The target is a YgdI/YgdR family lipoprotein from Periweissella, possibly a single domain of it.

Target sequence, whose residues carry no prefix: MLKKLLLIPLAATSGLLLAGCGSSTLDGSYKGHLNLIGTRSTETLEFNGHHVTALQNGAKTGETGTYVLNGKQVKLNIDNAHMTFNVTNHGNDLVVTDADGIKALAHGTPYLKIAGQ

Starting antibody Fv, numbered sequentially along its heavy (H:) and light (L:) chains: VH: EVQLQESGPSLVKPSQTLSLTCSVTGDSVTSNYWSWIRKFPGNKLEYMGYIYYDGYKKYHPSLKSRISITRDTSKNQYYLQLNSVTTEDTATYYCARTDEDYWGQGTSVTVSS VL: DIVLTQSPATLSVTPGDSVSLSCRASQSVSNYLHWYQQKSHESPRLLIKYASQSVSGIPSRFSGSGSGTDFTLSINSVETEDFGMYFCQQLKGRPITFGGGTKLEIK

Co-folded model of the target and the binder:
């Protein structure tokens, strides 16, 4: 019974994994070092499923947001503030290409994937 | 030390293009972010837009159809062009270095017939 | 656009008074809020960055507080050179916007 259900559900549920995991998500955490108007900080972006959370110096800075991965471009939205990245270095780097507000000054800054994630 | 100085006409006729120059000394226009900000009569401030050190630009959405911010790296200057001006564009215009809180002194521009 | 509403529009005080100026955002700006001072015929001057961080060269009588949508600039023991306009600025959203300002004037 369990092996029969595992074969059928695994084949049936592979649609969710294929639709959700293979083409549209990042996972793990990426860290950037920012210097914005004389203030230095570390920002970590934690990707989990279709959600992203920003931590500044280890502390959550707002609501959990969403993102879209389209090819090698990531567009995220946290608290109606948008950032866009190019995915480079075999997925290990997110390089800022655009941002709302003050984070626009981070254009060209790499966020590096944290090891073990 | 970084210094910014606005220059350009103080009077522009409606429907013409307002063109302003910011001359930068003490730093390069290719090494930082550079903005234009204006202050209307009645003390209302508007962040018009900026140019990134690599030449990429961002504009206030309400101005997008008629604003252009450009630079000339050989002269170490950056520019504001605002097309099709009306009397509502009468303001004091500032160039600014957004990451260091440096401002030009401002230049007063009147749009009038 | 994120609207910043400053109150009061005008605040009349005597030198030596302590005052608070309010800035309310139409949506959360986290701590991405700066305070500027602008005196007559001068360019704006940054007083407080990121809601509460001090700025080098600014007197310690200026302090900021708040996060999210509600922010306060406090001036402890106003001095005669403090009279002028005060603006909040948000740097979270697009476009970057300013509040309408509070005029601090002598009573």
């Amino acid at each position: 019974m369990l092996k029969k259900l595992l074969l059928i559900p695994l084949a049936a549920t592979s649609g969710l994994l294929l639709a959700g995991c293979g083409s549209s998500t990042l996972d793990g955490s990426y860290k950037g070092h920012l210097n914005l108007i004389g203030t230095r900080s570390t920002e970590t972006l934690e990707f989990n499923g279709h959600h992203v959370t920003a931590l500044q110096n280890g502390a959550k800075t707002g609501e959990t947001g969403t993102y879209v991965l389209n090819g090698k471009q990531v567009k995220l939205n946290i608290d109606n503030a948008h950032m866009t990245f190019n995915v480079t270095n075999h997925g290990n780097d997110l390089v800022v290409t655009d941002a709302d507000g003050i984070k626009a000054l981070a254009h060209g800054t790499p966020y590096l994937k944290i090891a073990g994630q | 030390e970084v210094q910014l100085q606005e220059s350009g006409p103080s009077l522009v006729k409606p429907s013409q293009t307002l063109s302003l120059t910011c001359s930068v000394t003490g730093d390069s226009v290719t090494s930082n972010y550079w903005s234009w900000i204006r202050k209307f009569p009645g003390n209302k401030l508007e962040y018009m837009g900026y140019i990134y050190y690599d030449g990429y630009k961002k504009y206030h959405p309400s101005l997008k159809s008629r604003i252009s911010i450009t630079r000339d790296t050989s002269k170490n200057q950056y520019y504001l062009q605002l097309n099709s001006v009306t009397t509502e564009d009468t303001a004091t215009y500032y160039c600014a270095r957004t990451d260091e809180d440096y401002w030009g002194q401002g230049t007063s521009v009147t749009v009038s017939s | 656009d994120i609207v910043l509403t400053q109150s009061p529009a005008t605040l009349s005080v005597t030198p030596g008074d302590s005052v608070s100026l309010s800035c309310r955002a139409s949506q959360s700006v986290s701590n991405y809020l700066h305070w500027y001072q602008q005196k007559s015929h001068e360019s704006p001057r940054l007083l407080i960055k990121y809601a509460s961080q001090s700025v080098s060269g600014i007197p310690s009588r200026f302090s900021g507080s708040g996060s999210g949508t509600d922010f306060t600039l406090s001036i402890n023991s106003v001095e005669t050179e403090d009279f002028g306009m005060y603006f909040c600025q948000q740097l979270k959203g697009r476009p970057i916007t300013f509040g309408g300002g509070t005029k601090l004037e002598i009573k």

All structures and binding changes here are computed predictions, not laboratory measurements.

Does H:Y33F+H:T98I make the starting antibody less sticky toward the target?

No, it is predicted to become stickier, and this becomes the working design. H:F33 rests against L105 as the tyrosine did, so that contact needs no hydroxyl. H:I98, like the threonine, only grazes I37, while L:K92 leaves A81. Less polar side chains may suit this hydrophobic patch, but the contacts do not explain the gain.

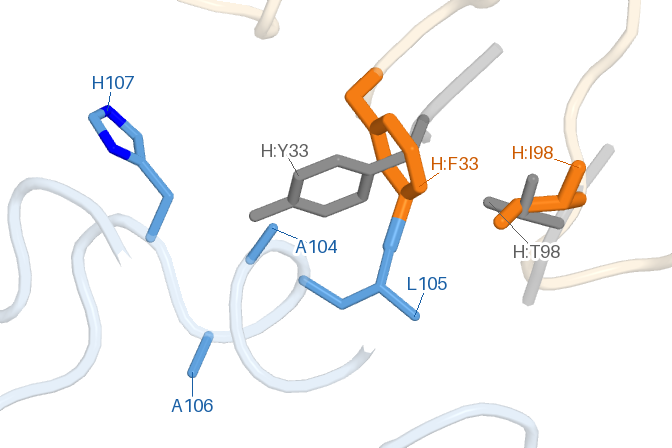
H:Y33F+H:T98I near A104, L105 and H107, with old side chains gray, new ones orange and target residues blue. Throughout, dashed lines are the polar contacts of just the one model drawn; a bond that most other predictions lack is treated as absent in the text.

Does H:K58R+L:Q27L hold the target more tightly?

Seemingly not; its predicted grip stays similar, and the working design stands. H:R58 keeps the lysine's salt bridge to D98, adding packing there and a hydrogen bond to the A99 backbone. L:L27 loses the glutamine's faint touch on N80, and L:K92 returns to A81. The extra contacts bring no evident benefit.

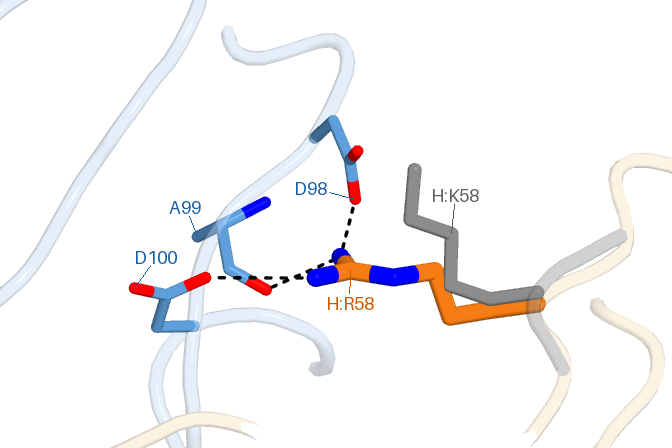
H:K58R beside target residues D98, A99 and D100.

Would H:E100Y+L:G93S outcompete the working design for the target?

No, it is expected to lose, so it is dropped. Neither H:E100 nor H:Y100 steadily touches the target. L:G93 only brushes D100 and G101, whereas serine hydrogen-bonds to the N80 backbone, and L:K92 regains A81. These contacts leave the loss unexplained; either substitution might disturb its own loop.

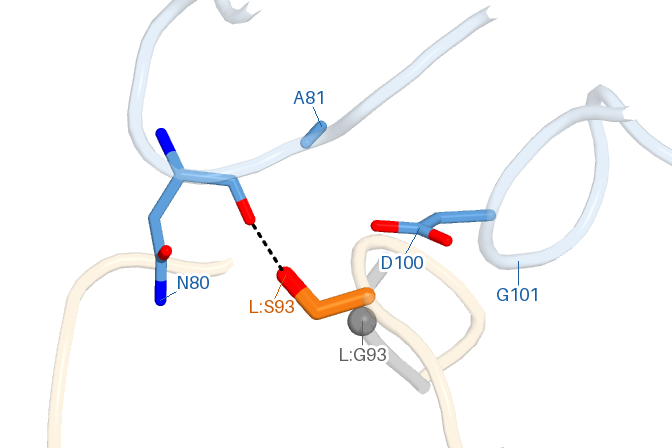
L:G93S with target residues N80, A81, D100 and G101.

With H:Y50L, does the binder become less sticky?

No, it is modelled as stickier, and H:L50 joins the working design. This CDR-H2 position trades a marginal contact with A104 for one with L105. Elsewhere, L:K49 gains a hydrogen bond to T39 and L:K92 meets A81, while L:R94 loses its salt bridge to D98. Since leucine itself touches so little, its smaller size may help by letting the interface settle differently.

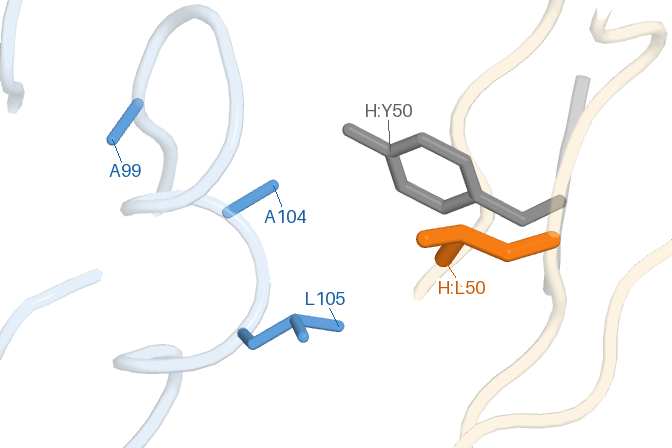
H:Y50L near target residues A99, A104 and L105.

Does L:Y50F+L:I96F take a firmer hold?

Seemingly not; the predicted grip loosens greatly, and neither substitution is kept. Without its hydroxyl, L:F50 loses the hydrogen bond to the L36 backbone and simply lies against L36, T39 and I102. L:F96 adds I102 to the isoleucine's contact with G101. H:Y52 and H:D99 gain packing, but L:K49 loses its bond to T39 and L:K92 leaves A81. Packing may be a poor replacement for these hydrogen bonds, though either substitution could be responsible.

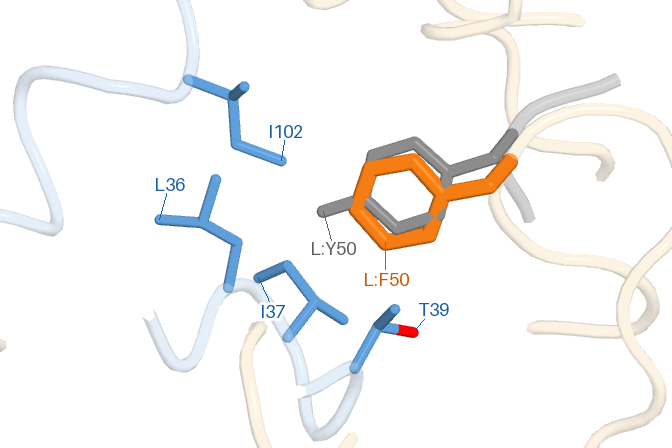
L:Y50F among target residues L36, I37, T39 and I102.

Would L:I96W beat the working design to the target?

No, the prediction is that it would lose, and it is set aside. Where isoleucine touches only G101, this CDR-L3 tryptophan also reaches I102 and L105 and hydrogen-bonds to the G101 backbone. L:Y50 gains I102, while L:K92 loses A81. The bulky ring may carry a cost in fit that its contacts do not reveal.

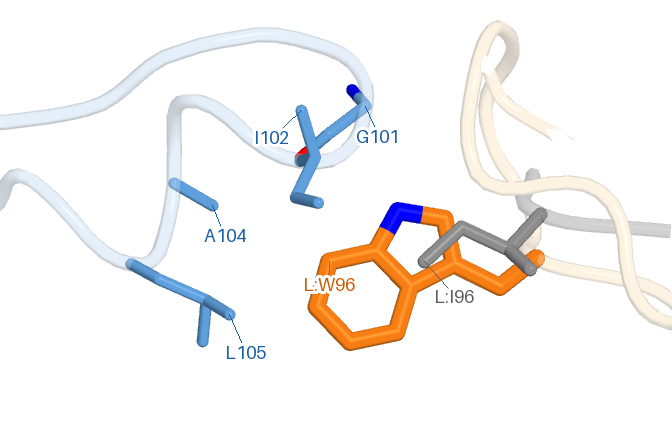
L:I96W with target residues G101, I102, A104 and L105.

Is the binder less sticky with H:K58R+L:I96W?

No, it is predicted to be stickier, and both substitutions enter the working design. H:R58 retains the lysine's bonds to D98 and the A99 backbone, adds one to the D100 backbone, and leans on D98 and A104. L:W96 hydrogen-bonds to the D100 and G101 backbones and nestles against G101, A104 and L105. L:R94 recovers its salt bridge to D98, L:K92 forms a backbone bond with G101, and L:Y50 reaches I102.

Only the arginine separates this design from the previous one, so it helps when tryptophan is present. Its broad guanidinium group may hold the target loop in a position that accommodates the ring.

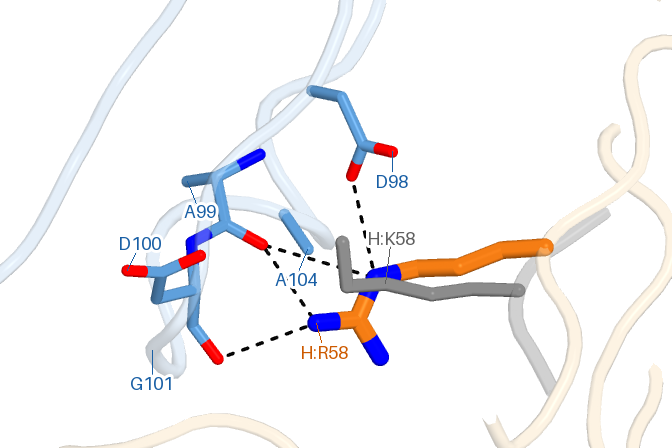
H:K58R beside target residues D98, A99, D100, G101 and A104.

Does H:D99N cling more tightly?

Apparently not; its modelled grip loosens, so aspartate stays. In CDR-H3, H:D99 only skims I37 and G38, whereas asparagine hydrogen-bonds to the I37 backbone. Meanwhile, L:W96 loses A104. That shift, or the missing negative charge, may outweigh the new bond.

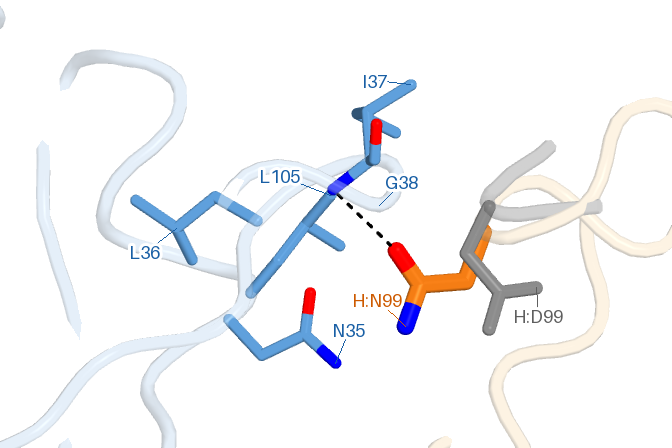
H:D99N near target residues L36, I37 and G38.

Could H:I98R+L:G93T outcompete the working design?

No, it is expected to lose by a wide margin and is discarded. In the working design, H:I98 now sits against I37 and L105, and L:G93 lies close to D100 and G101. The variant cannot be placed reliably, so its contacts are unknown. A charge in that hydrophobic patch or a branched residue replacing glycine could each be disruptive.

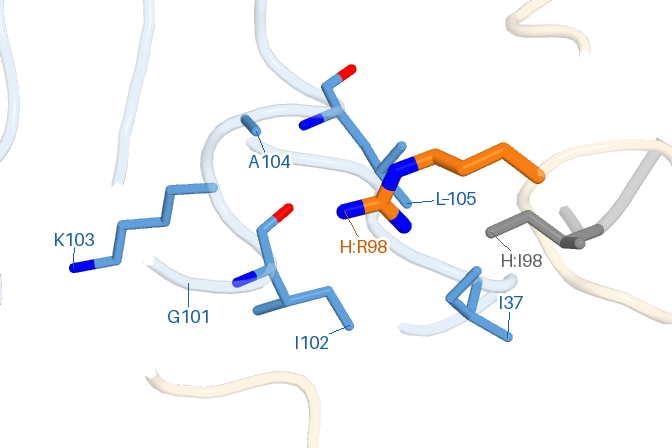
H:I98R laid onto the working design's pose, near target residues I37, I102 and L105.

Does H:D54S+L:R94M make the binder less sticky?

Yes, far less sticky in the prediction, so the working design is unchanged. H:D54 hydrogen-bonds to H107, while L:R94 pairs with D98 and rests on D100. No dependable binding arrangement emerges for the variant. Methionine cannot form the salt bridge and serine may fall short of H107, but their effects cannot be separated.

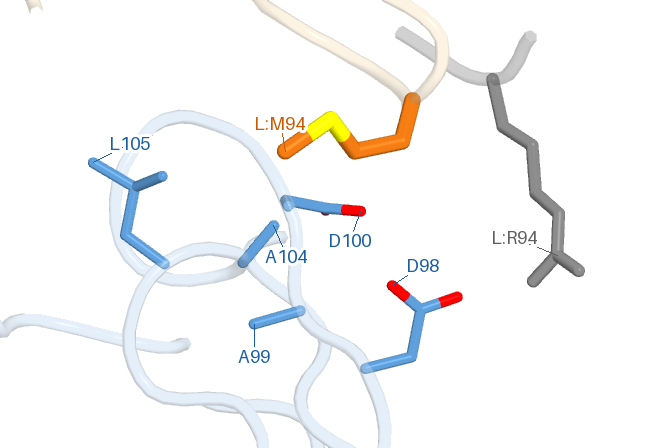
L:R94M with target residues D98, A99 and D100.

Does H:F33Q+H:Y52F hold on more tightly?

Seemingly not; the computed grip is similar, and the pair is not adopted. H:Q33 still contacts L105, suggesting that a ring is not essential there. H:F52 keeps H107 but exchanges the tyrosine's packing and backbone hydrogen bond at A104 for contact with L105. L:K92 loses its bond to G101 and L:W96 leaves A104, with no apparent net cost.

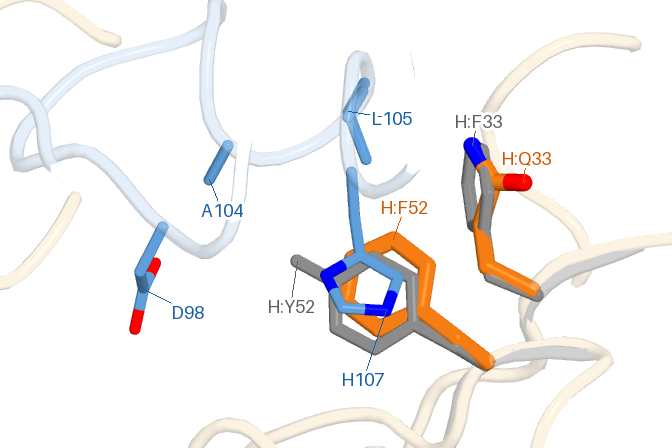
H:F33Q+H:Y52F near target residues A104, L105 and H107.

Would H:Y52L win out over the working design?

No, it is predicted to lose, and tyrosine stays. Like phenylalanine, leucine touches L105 and H107 and lacks the bond to A104. Here, though, H:I98 also leaves L105 and L:W96 loses both D100 and A104, despite new contacts elsewhere with I37 and A99. The ring at H:52 may matter more than the hydroxyl, although the phenylalanine design carries a second substitution.

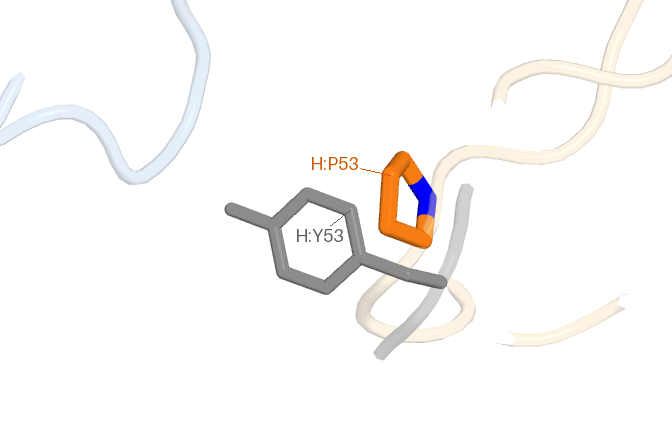
H:Y53P, with the old binder laid onto the new pose and no target residue close enough to draw.

Does H:Y53P+L:G93K leave the binder less sticky?

Yes, predicted stickiness falls sharply, and both are dropped. Proline loses the hydrogen bond from H:Y53 to the H107 backbone and makes no lasting contact. L:K93 grazes only G101, where glycine also brushes D100. H:R58 loses its backbone bonds, and L:R94 shifts from D100 to A99. Either substitution might distort its loop.

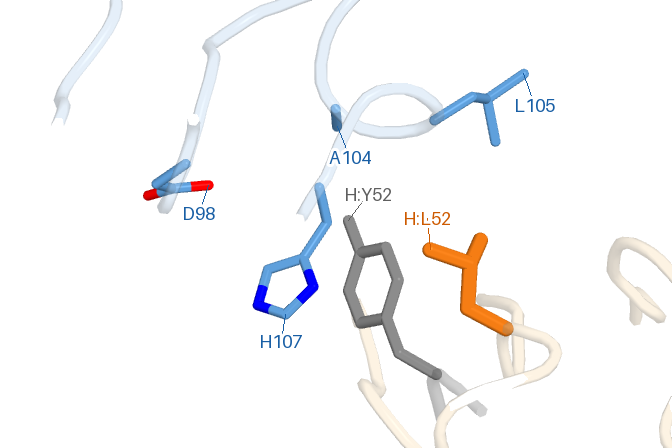
H:Y52L near target residues A104, L105 and H107.

Does L:H34R+L:R94Y tighten the hold?

Seemingly not; the predicted grip is much looser, and the pair is rejected. L:H34 lightly touches I37 and I102, and L:R94 engages D98 and D100. The variant's placement is too uncertain to assign contacts. Arginine may be unwelcome beside the isoleucines, and tyrosine removes a charge that complements the aspartates.

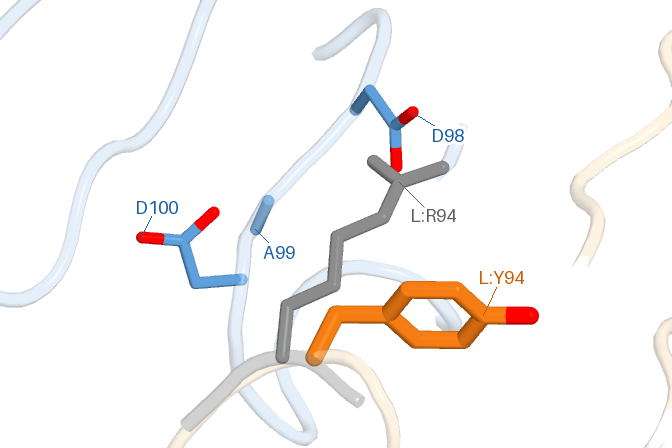
L:R94Y laid onto the working design's pose, near target residues D98, A99 and D100.

Would H:F33Y+H:R58K outcompete the working design?

No, it is expected to lose heavily, so neither reversion is kept. H:Y33 still touches L105. H:K58 retains D98, A99 and A104 but lacks the arginine's bond to the D100 backbone. L:W96 trades D100 and A104 for I102, and L:K92 loses its bond to G101. This fits the idea that arginine supports the tryptophan, though the restored hydroxyl may also contribute.

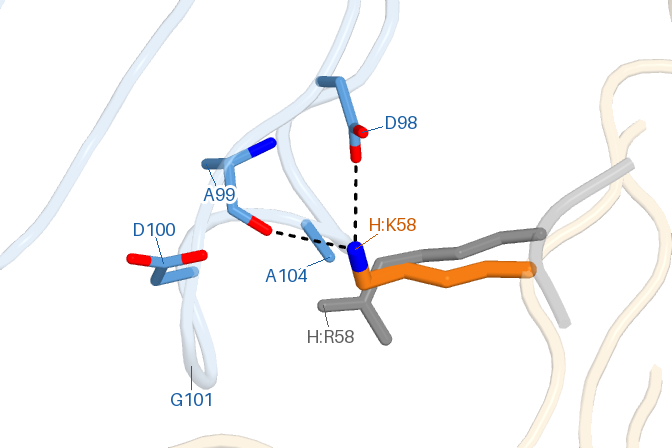
H:R58K beside target residues D98, A99, D100, G101 and A104.

Which design comes out best overall?

It carries H:Y33F+H:Y50L+H:K58R+H:T98I+L:I96W and is predicted to bind far better than the start, with a confidently modelled interface.

Its sequence: VH: EVQLQESGPSLVKPSQTLSLTCSVTGDSVTSNFWSWIRKFPGNKLEYMGLIYYDGYKRYHPSLKSRISITRDTSKNQYYLQLNSVTTEDTATYYCARIDEDYWGQGTSVTVSS VL: DIVLTQSPATLSVTPGDSVSLSCRASQSVSNYLHWYQQKSHESPRLLIKYASQSVSGIPSRFSGSGSGTDFTLSINSVETEDFGMYFCQQLKGRPWTFGGGTKLEIK

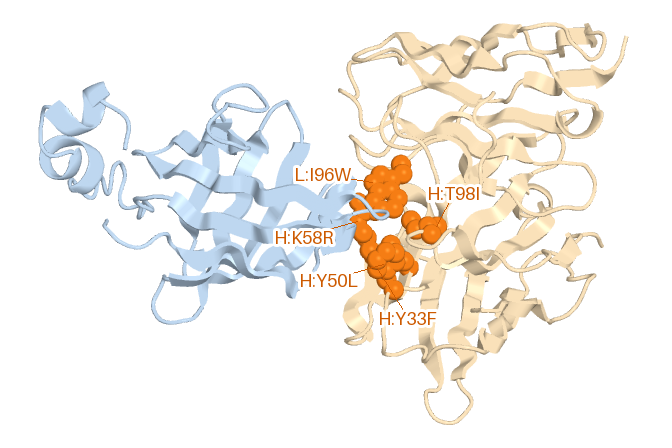
The final complex, with the target pale blue, the binder pale orange and side chains that differ from the start as orange spheres.

What does this target want from a binder?

The predictions favor arginines at H:58 and L:94 facing D98 and D100, with tryptophan at L:96 when H:R58 accompanies it. Around I37 and L105, they favor hydrophobic H:F33 and H:I98 together, and leucine over tyrosine at H:50. An aromatic H:52, with hydrogen bonds from H:Y53 and H:D54, serves H107. L:K49, L:Y50 and L:Q53 supply hydrogen bonds from L36 to T39, while L:Y32 and L:L91 cover I102.

They disfavor H:D99N and H:Y52L. On the less certain evidence of paired substitutions, they also discourage arginine beside the hydrophobic patch, proline at H:53, replacing L:G93, and removing the L:Y50 hydroxyl or the L:R94 charge.